# Designing a nanobody against a penicillinase repressor

The target is the penicillinase repressor from Planctomycetota, possibly a single domain of it: MVKPSKDVTAAELAILEKLWENERATLKQLSKWLYGAETPSDIATVQKLISRLETKGFVGRNRDCWPHQFAAIVGRDELISNRLQATADELCDGTMGTLLTHLVKSAKFSSRQRKRLRKILDEMDSE

The starting nanobody, numbered sequentially along its chain, is: QVQLQESGGGLVQPGGSLRLSCAASGTGFYFHLAGWYRQAPGKERELVASISRNGNVDYAESVEGRFTISRDNVKNTLYLQMNSLKPEDTAMYYCRDIFRNSWGQGTQVTVSS

Backbone model:
């Protein structure tokens, strides 16, 4: 591994998905949504995962209310881009173009998907 | 790293209007809960208005009906329209991205006759 990754674990992603769906939440709410319960053990698990996500910069905290509320400050698109860049760094010498070329050669796209992709590329050229 | 820059402050007469702007730097950033705060000389910083990701707004009682918070997600800019200004509104105004705990440097609003 050439450099550290800001990837999330499956458990951390589950928290992010709840935060994307619900705008914001307390630890108690997350515990109930993820584990069906608000036991001290479940809440402690959520607190640990939230703390890791905060350190990674994916989750923010509103300290102006009690209990504290948490929100995902990184969207799904940004997480996808971060994951793709990490893959390019590991397998493609850091080159996103190489990763994209491989994906295009190996993927099957519908006619609509190809038209949308061409439009996105055309808009990049006109910038 | 998100940077916030306020503008639009100035000197205005009582009953006048100002529109504050807060530009957020950075590609792909999205305000989840954003707010305008103010701090008058000798007082603590207080929340004036906030707007959530879903567009829900909240106002301090002292400004409700006179101030309007809004945002432009394309320009990534937060606004505060201030109407019917009073001398009591004189303060340094700050924008804040609440969940990131990021503050701007502030813009001075002075309401005097």
């Amino acid at each position: 591994m050439v450099k550290p990754s800001k990837d999330v674990t499956a458990a951390e992603l589950a928290i992010l998905e709840k935060l994307w769906e619900n705008e914001r939440a307390t630890l108690k709410q997350l515990s109930k949504w993820l584990y069906g319960a608000e036991t001290p053990s479940d809440i402690a698990t959520v607190q640990k995962l939230i703390s890791r996500l905060e350190t990674k910069g994916f989750v923010g905290r509103n300290r102006d209310c009690w209990p504290h509320q948490f929100a995902a400050i990184v969207g799904r698109d940004e997480l996808i881009s971060n994951r793709l860049q990490a893959t390019a760094d590991e397998l493609c010498d850091g080159t996103m173009g190489t990763l994209l070329t491989h994906l295009v050669k190996s993927a099957k796209f519908s006619s609509r998907q190809r038209k949308r992709l061409r439009k996105i590329l055309d808009e990049m050229d006109s910038e | 790293q998100v940077q916030l820059q306020e503008s639009g402050g100035g000197l205005v007469q009582p009953g006048g209007s100002l529109r504050l702007s807060c530009a957020a730097s950075g590609t792909g950033f999205y305000f989840h809960l954003a707010g305008w705060y103010r701090q008058a000389p000798g007082k603590e910083r207080e929340l004036v208005a906030s707007i959530s990701r879903n567009g829900n707004v909240d106002y301090a009682e002292s400004v409700e009906g006179r101030f309007t918070i809004s945002r432009d997600n394309v320009k990534n800019t937060l606004y505060l329209q201030m109407n019917s200004l009073k001398p009591e509104d004189t303060a340094m105004y700050y924008c804040r991205d609440i969940f990131r705990n990021s503050w701007g440097q502030g813009t001075q609003v002075t309401v005097s006759s």

None of these binders has been made or tested, so every structure and binding effect is a prediction.

## Round 1: Y30I and S52T

What do Y30I in CDR1 and S52T in CDR2 do to the starting design? It ranks higher, and this variant becomes the reference.

Position 30 makes no lasting contact either way, and Thr52 gives up serine's hydrogen bond to target Glu23. The gain probably comes from CDR1, where Thr27 and the Gly28 backbone now hydrogen-bond to target Glu78, and Phe29 pairs backbones with target Ile73. Neither replacement can be credited alone.

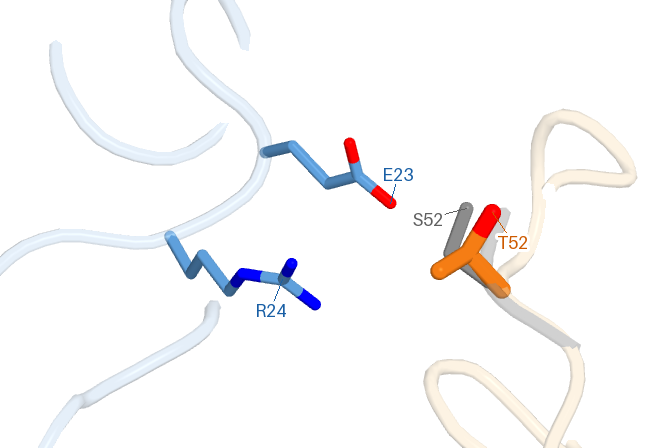
S52T near target Glu23 and Arg24, with the old side chain gray, the new one orange and target residues blue. Here and below, any dashes link polar atoms that lie close in one sampled model; the text counts only contacts that most of the models share.

## Round 2: R53S and N54S

Would two serines in CDR2, R53S and N54S, help? Computed binding goes down, so the reference stays.

The hydrogen bond to target Glu23 simply moves from binder position 54 to 53. Binder His32 gains a bond to the target's Ala72 backbone, but CDR1 loses its bonds to target Glu78 and Ile73, the likelier cause.

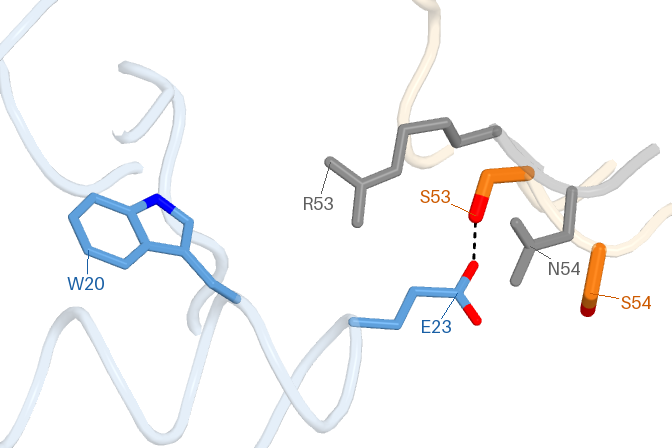
R53S and N54S beside target Trp20 and Glu23.

## Round 3: F29L and R100E

How does F29L fare alongside R100E in CDR3? The predicted loss is large.

No reliable pose emerges. In the reference, binder Phe29 rests against target Ile73, Val74 and Gly75, while binder Arg100 lies along Ile73 and hydrogen-bonds to its backbone. Leucine offers less surface, and glutamate cannot donate that bond; either could matter.

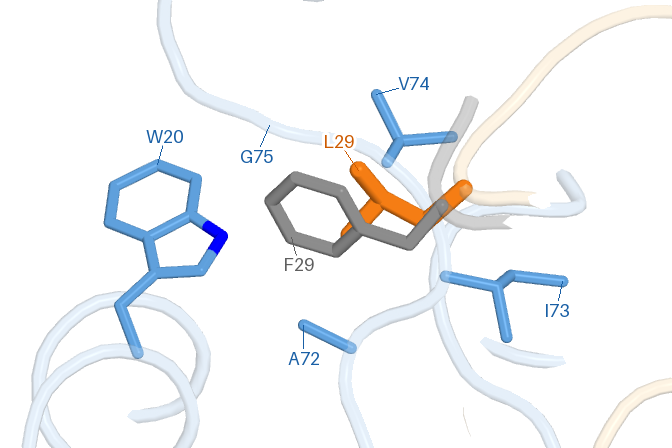
F29L overlaid on the reference pose, near target Ile73, Val74 and Gly75.

## Round 4: F29Y and T52S

What if F29Y adds a hydroxyl while T52S restores serine? The variant ranks lower.

Binder Ser52 regains its bond to target Glu23, but Tyr29 leaves the target's Ile73–Gly75 loop, and the bonds to target Glu78 disappear. Extra contact from CDR2 apparently cannot offset a loosened CDR1.

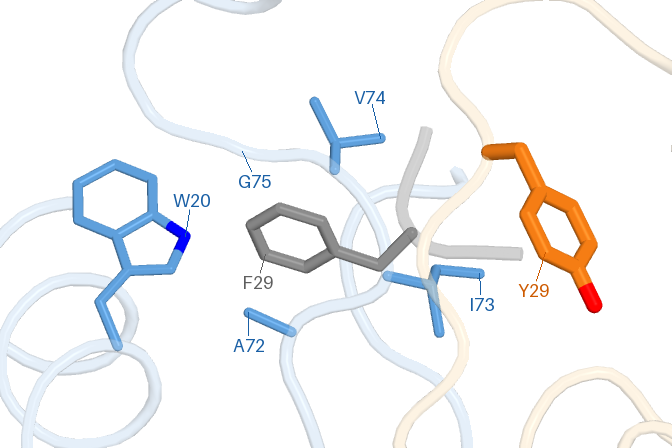
F29Y with target Ile73, Val74 and Gly75.

## Round 5: I98L and R100Y

Does CDR3 benefit from I98L and R100Y? The result is expected to be a much weaker binder.

It cannot be placed with confidence. Leucine branches differently from binder Ile98, which leans on target Asn62, and tyrosine may not reach the target's Ile73 backbone as flexible arginine does.

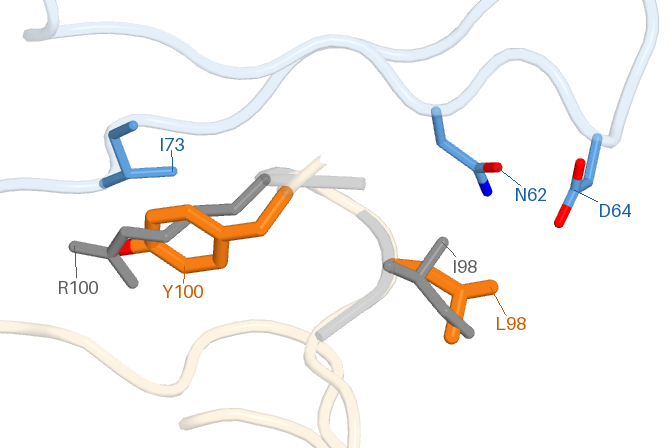
I98L and R100Y near target Asn62, Asp64 and Ile73.

## Round 6: T27R and G28Y

What comes of enlarging CDR1 with T27R and G28Y? Computed binding hardly changes, and the reference stays.

The bonds from both positions to target Glu78 go, and Arg27 finds no partner despite its positive charge. Tyr28 instead lies against target Asp77, Glu78 and Ser81, while binder Arg53 engages target Glu23. These contacts may compensate for Phe29 slipping off target Ile73 and Val74.

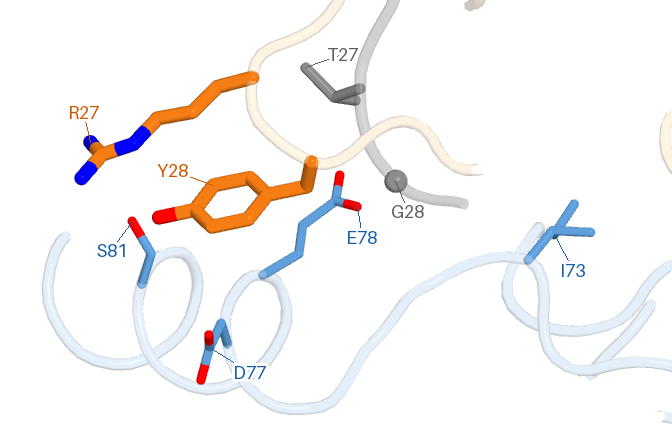
T27R and G28Y near target Asp77, Glu78 and Ser81.

## Round 7: T27H and F29H

Do the histidines of T27H and F29H suit CDR1? The design ranks far lower.

Its pose is uncertain. Thr27's bond to target Glu78 is at risk, and a smaller, polar ring may suit the target's Ile73 and Val74 less well than phenylalanine.

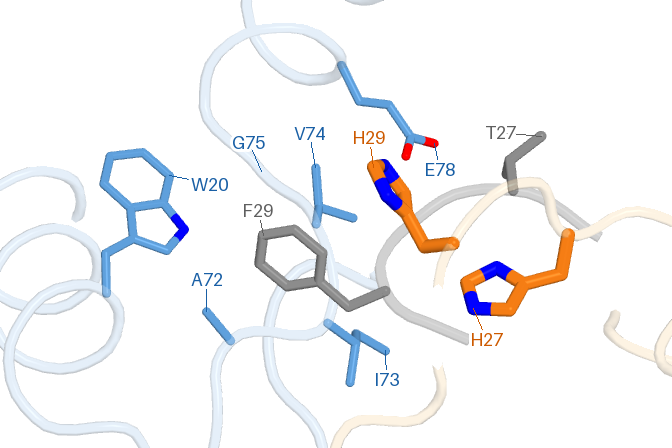
T27H and F29H overlaid on the reference pose, near target Ile73, Val74 and Glu78.

## Round 8: T52V and R53S

What happens with T52V and R53S in CDR2? Computed binding drops sharply.

No dependable pose is found. Both original residues only graze target Glu23, with Thr52 also brushing target Arg24, so the contacts do not explain the drop.

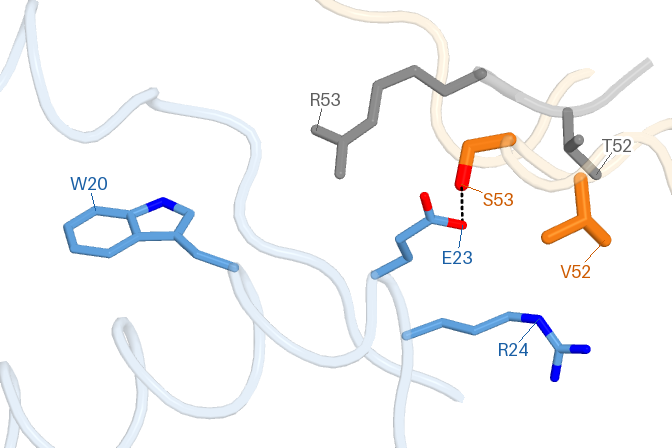
T52V and R53S near target Glu23 and Arg24.

## Round 9: F29Y and I98E

How does F29Y do when paired with I98E? There is a large predicted loss.

The binder has no clear placement. This is worse than F29Y's showing in round 4, suggesting that a charge fits poorly where Ile98 meets target Asn62, perhaps because target Asp64 is nearby.

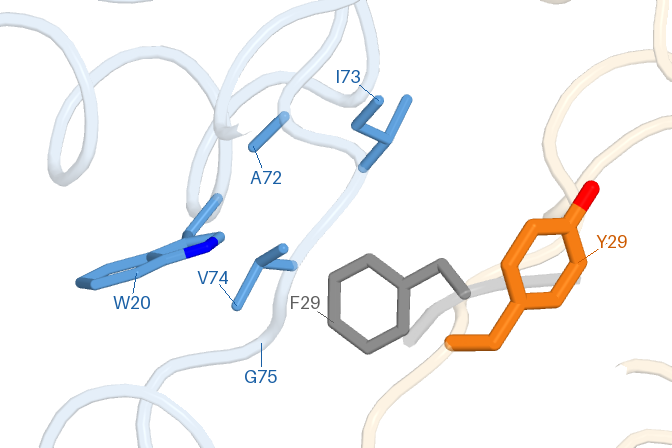
F29Y with target Trp20 and the Ala72–Gly75 stretch.

## Round 10: N54Y and F99Y

What about two tyrosines, N54Y and F99Y? The variant ranks much lower.

Its pose is unreliable. In the reference, binder Asn54 bonds to target Glu23, while binder Phe99 nestles among target Arg24, Gly60, Arg61, Asn62, Gln69, Phe70 and Ala71, pairing backbones with Arg61. Such a snug site may leave no room for a hydroxyl.

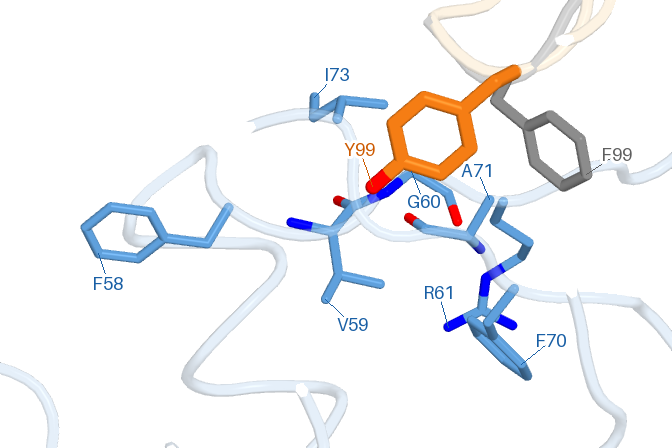
F99Y overlaid on the reference pose, near target Gly60, Arg61, Phe70 and Ala71.

## Round 11: G28K and L33S

Are G28K and L33S useful in CDR1? A weaker binder is expected.

Lys28 only brushes target Glu78, losing glycine's backbone bond, and Ser33 trades a faint contact with target Asn62 for one with Arg24. CDR2 gains bonds to target Glu23 and Trp20, but Thr27 and Phe29 lose theirs to target Glu78 and Ile73, echoing round 4.

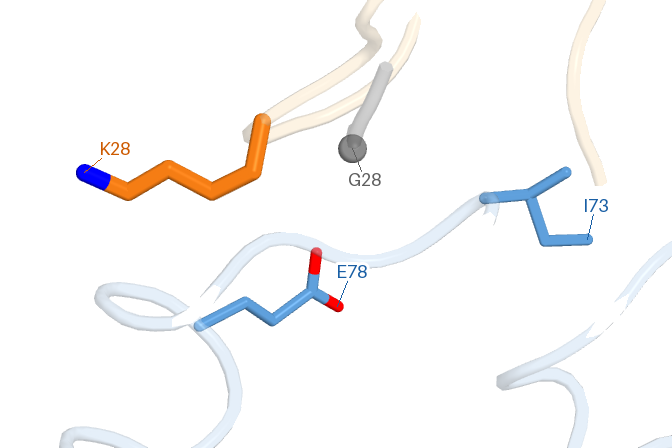
G28K near target Ile73 and Glu78.

## Round 12: L33I and F99P

Where do L33I and F99P take the design? Computed binding falls a long way.

No convincing complex forms. Leu33 hardly reaches the target, so proline is the likelier cause: it removes the aromatic ring and lacks the backbone NH that could pair with target Arg61.

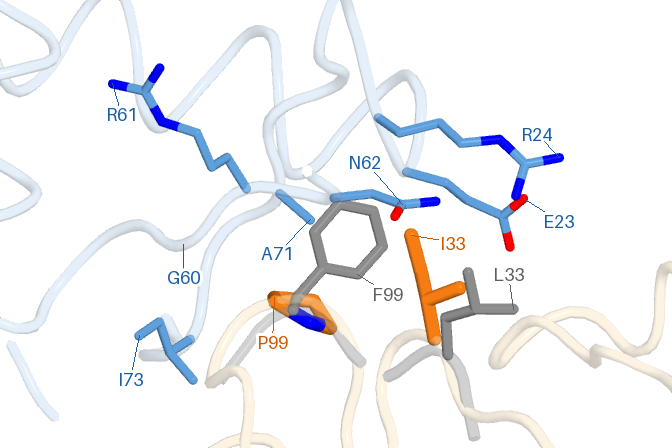
L33I and F99P near target Arg24, Arg61 and Asn62.

## Round 13: F29W and F99Y

Do larger aromatics, F29W and F99Y, fit better? The design ranks far below the reference.

The pose is again unresolved. Tryptophan may crowd the target's Ile73–Gly75 loop, though F99Y, shared with round 10, could account for the loss.

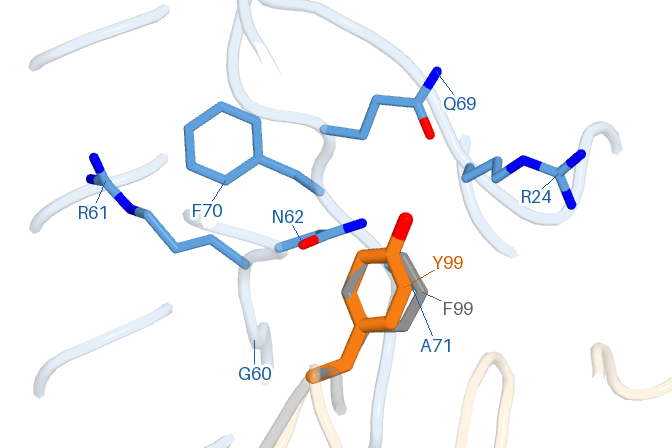
F99Y with target Arg24, Gly60–Asn62 and Gln69–Ala71.

## Round 14: R53D and F99L

What follows from R53D and F99L? The predicted loss is severe.

No trustworthy pose remains. Aspartate brings a like charge near target Glu23, and leucine probably cannot fill the site of Phe99's flat ring.

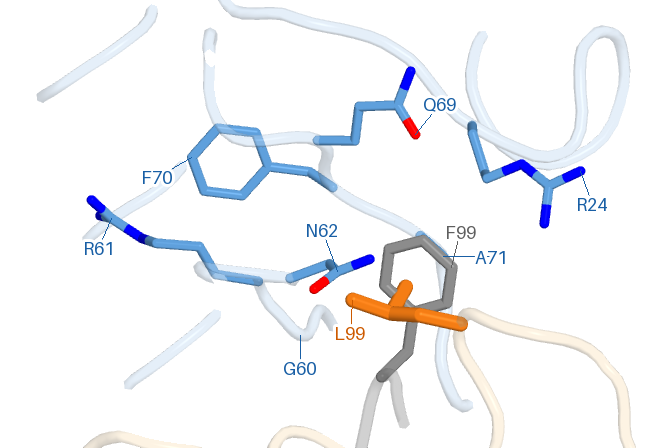
F99L with target Arg24, Gly60–Asn62 and Gln69–Ala71.

## Round 15: H32V and N54S

How do the smaller side chains of H32V and N54S fare? Computed binding goes up, making this the new reference.

Binder His32 pressed against target Glu23 and Ala71 and bonded to the Glu23 backbone; Val32 only skims them and Ala72. Ser54 gives up asparagine's bond to Glu23, and Thr27's bond to target Glu78 also goes. Lost bonds do not explain a gain, but less bulk may let the binder settle better, with Phe29 keeping its hold.

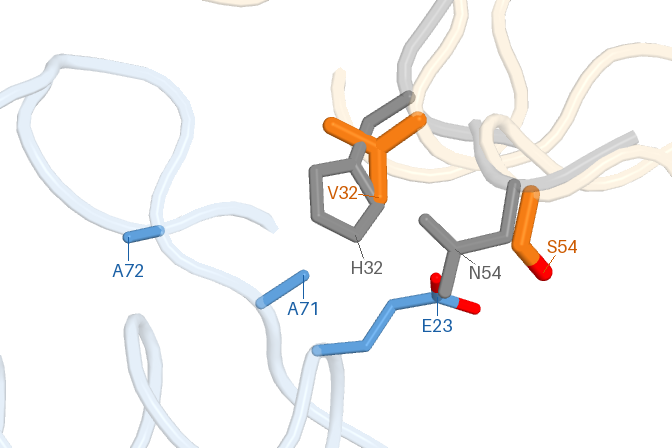
H32V and N54S near target Glu23, Ala71 and Ala72.

## Round 16: L33E and R53S

What do L33E and R53S add to this reference? It becomes, by prediction, a much weaker binder.

Glu33 only brushes target Arg24, forming no salt bridge. Ser53 bonds to target Glu23, which Arg53 did not, but binder Phe29 loses target Trp20 and Ile73, probably the greater cost.

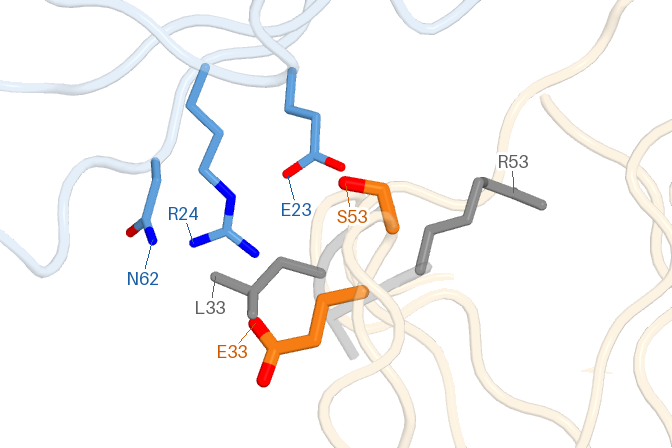
L33E and R53S near target Glu23, Arg24 and Asn62.

## Round 17: V32T and R100S

Are the hydroxyls of V32T and R100S an advantage? The variant ranks far lower.

Thr32 gains a bond to the target's Ala72 backbone. Ser100 still touches target Ile73 but loses arginine's hydrogen bond, and binder Ile30 takes Phe29's place on Ile73. Every variant lacking Arg100 fares badly, which points to its loss.

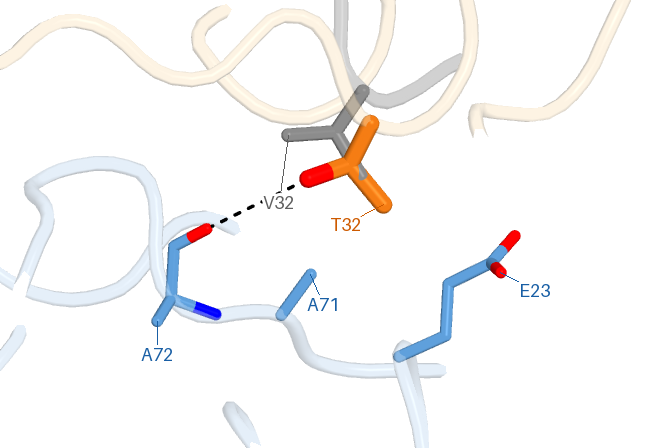
V32T near target Glu23, Ala71 and Ala72.

## Round 18: F29Y and A34M

What does F29Y do in the company of A34M? Computed binding is about level, so the reference stays.

Position 34 stays clear of the target. Tyr29 keeps only target Val74, but binder Ile30 moves onto target Ile73, Val74 and Gly75, which may make up the difference.

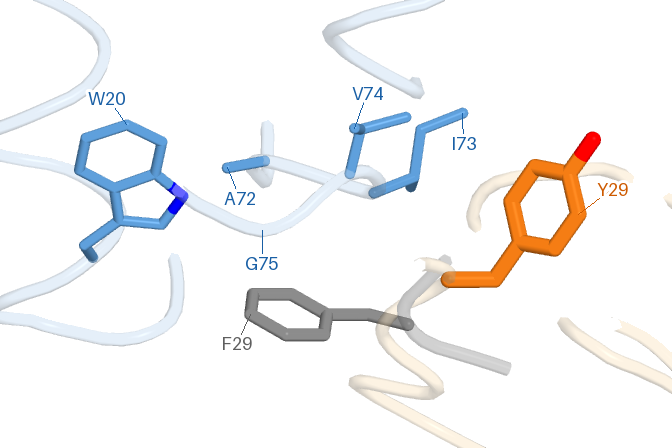
F29Y with target Trp20, Ile73, Val74 and Gly75.

## What this target wants from a binder

The best design, from round 15, carries Y30I, H32V, S52T and N54S. It ranks far above the start, with a moderately confident predicted interface: QVQLQESGGGLVQPGGSLRLSCAASGTGFIFVLAGWYRQAPGKERELVASITRSGNVDYAESVEGRFTISRDNVKNTLYLQMNSLKPEDTAMYYCRDIFRNSWGQGTQVTVSS

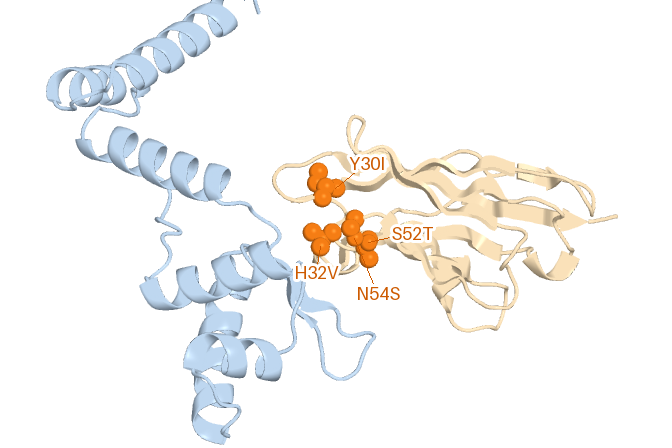
The final complex, with the target pale blue, the binder pale orange and side chains that differ from the start as orange spheres.

The predictions favor keeping the binder's CDR3: phenylalanine at 99 against the target strands around Arg61 and Phe70, isoleucine at 98 against target Asn62, and arginine at 100 reaching the target's Ile73 backbone. Every variant altering these ranks far lower, though each carries a second replacement. Binder Tyr37 and Arg96, never varied, hold target Asp64 through a hydrogen bond and a salt bridge.

In CDR1, they favor hydrophobic cover for the target's Ile73–Gly75 loop, most reliably from Phe29, which also touches target Trp20. Modest side chains, Val32, Thr52 and Ser54, suit the region near target Glu23.

They argue against chasing hydrogen bonds to Glu23 at the expense of CDR1, and against adding acidic residues at the binder positions tried. Binder Arg53 is also worth keeping: it makes little contact, yet every variant without it ranks lower.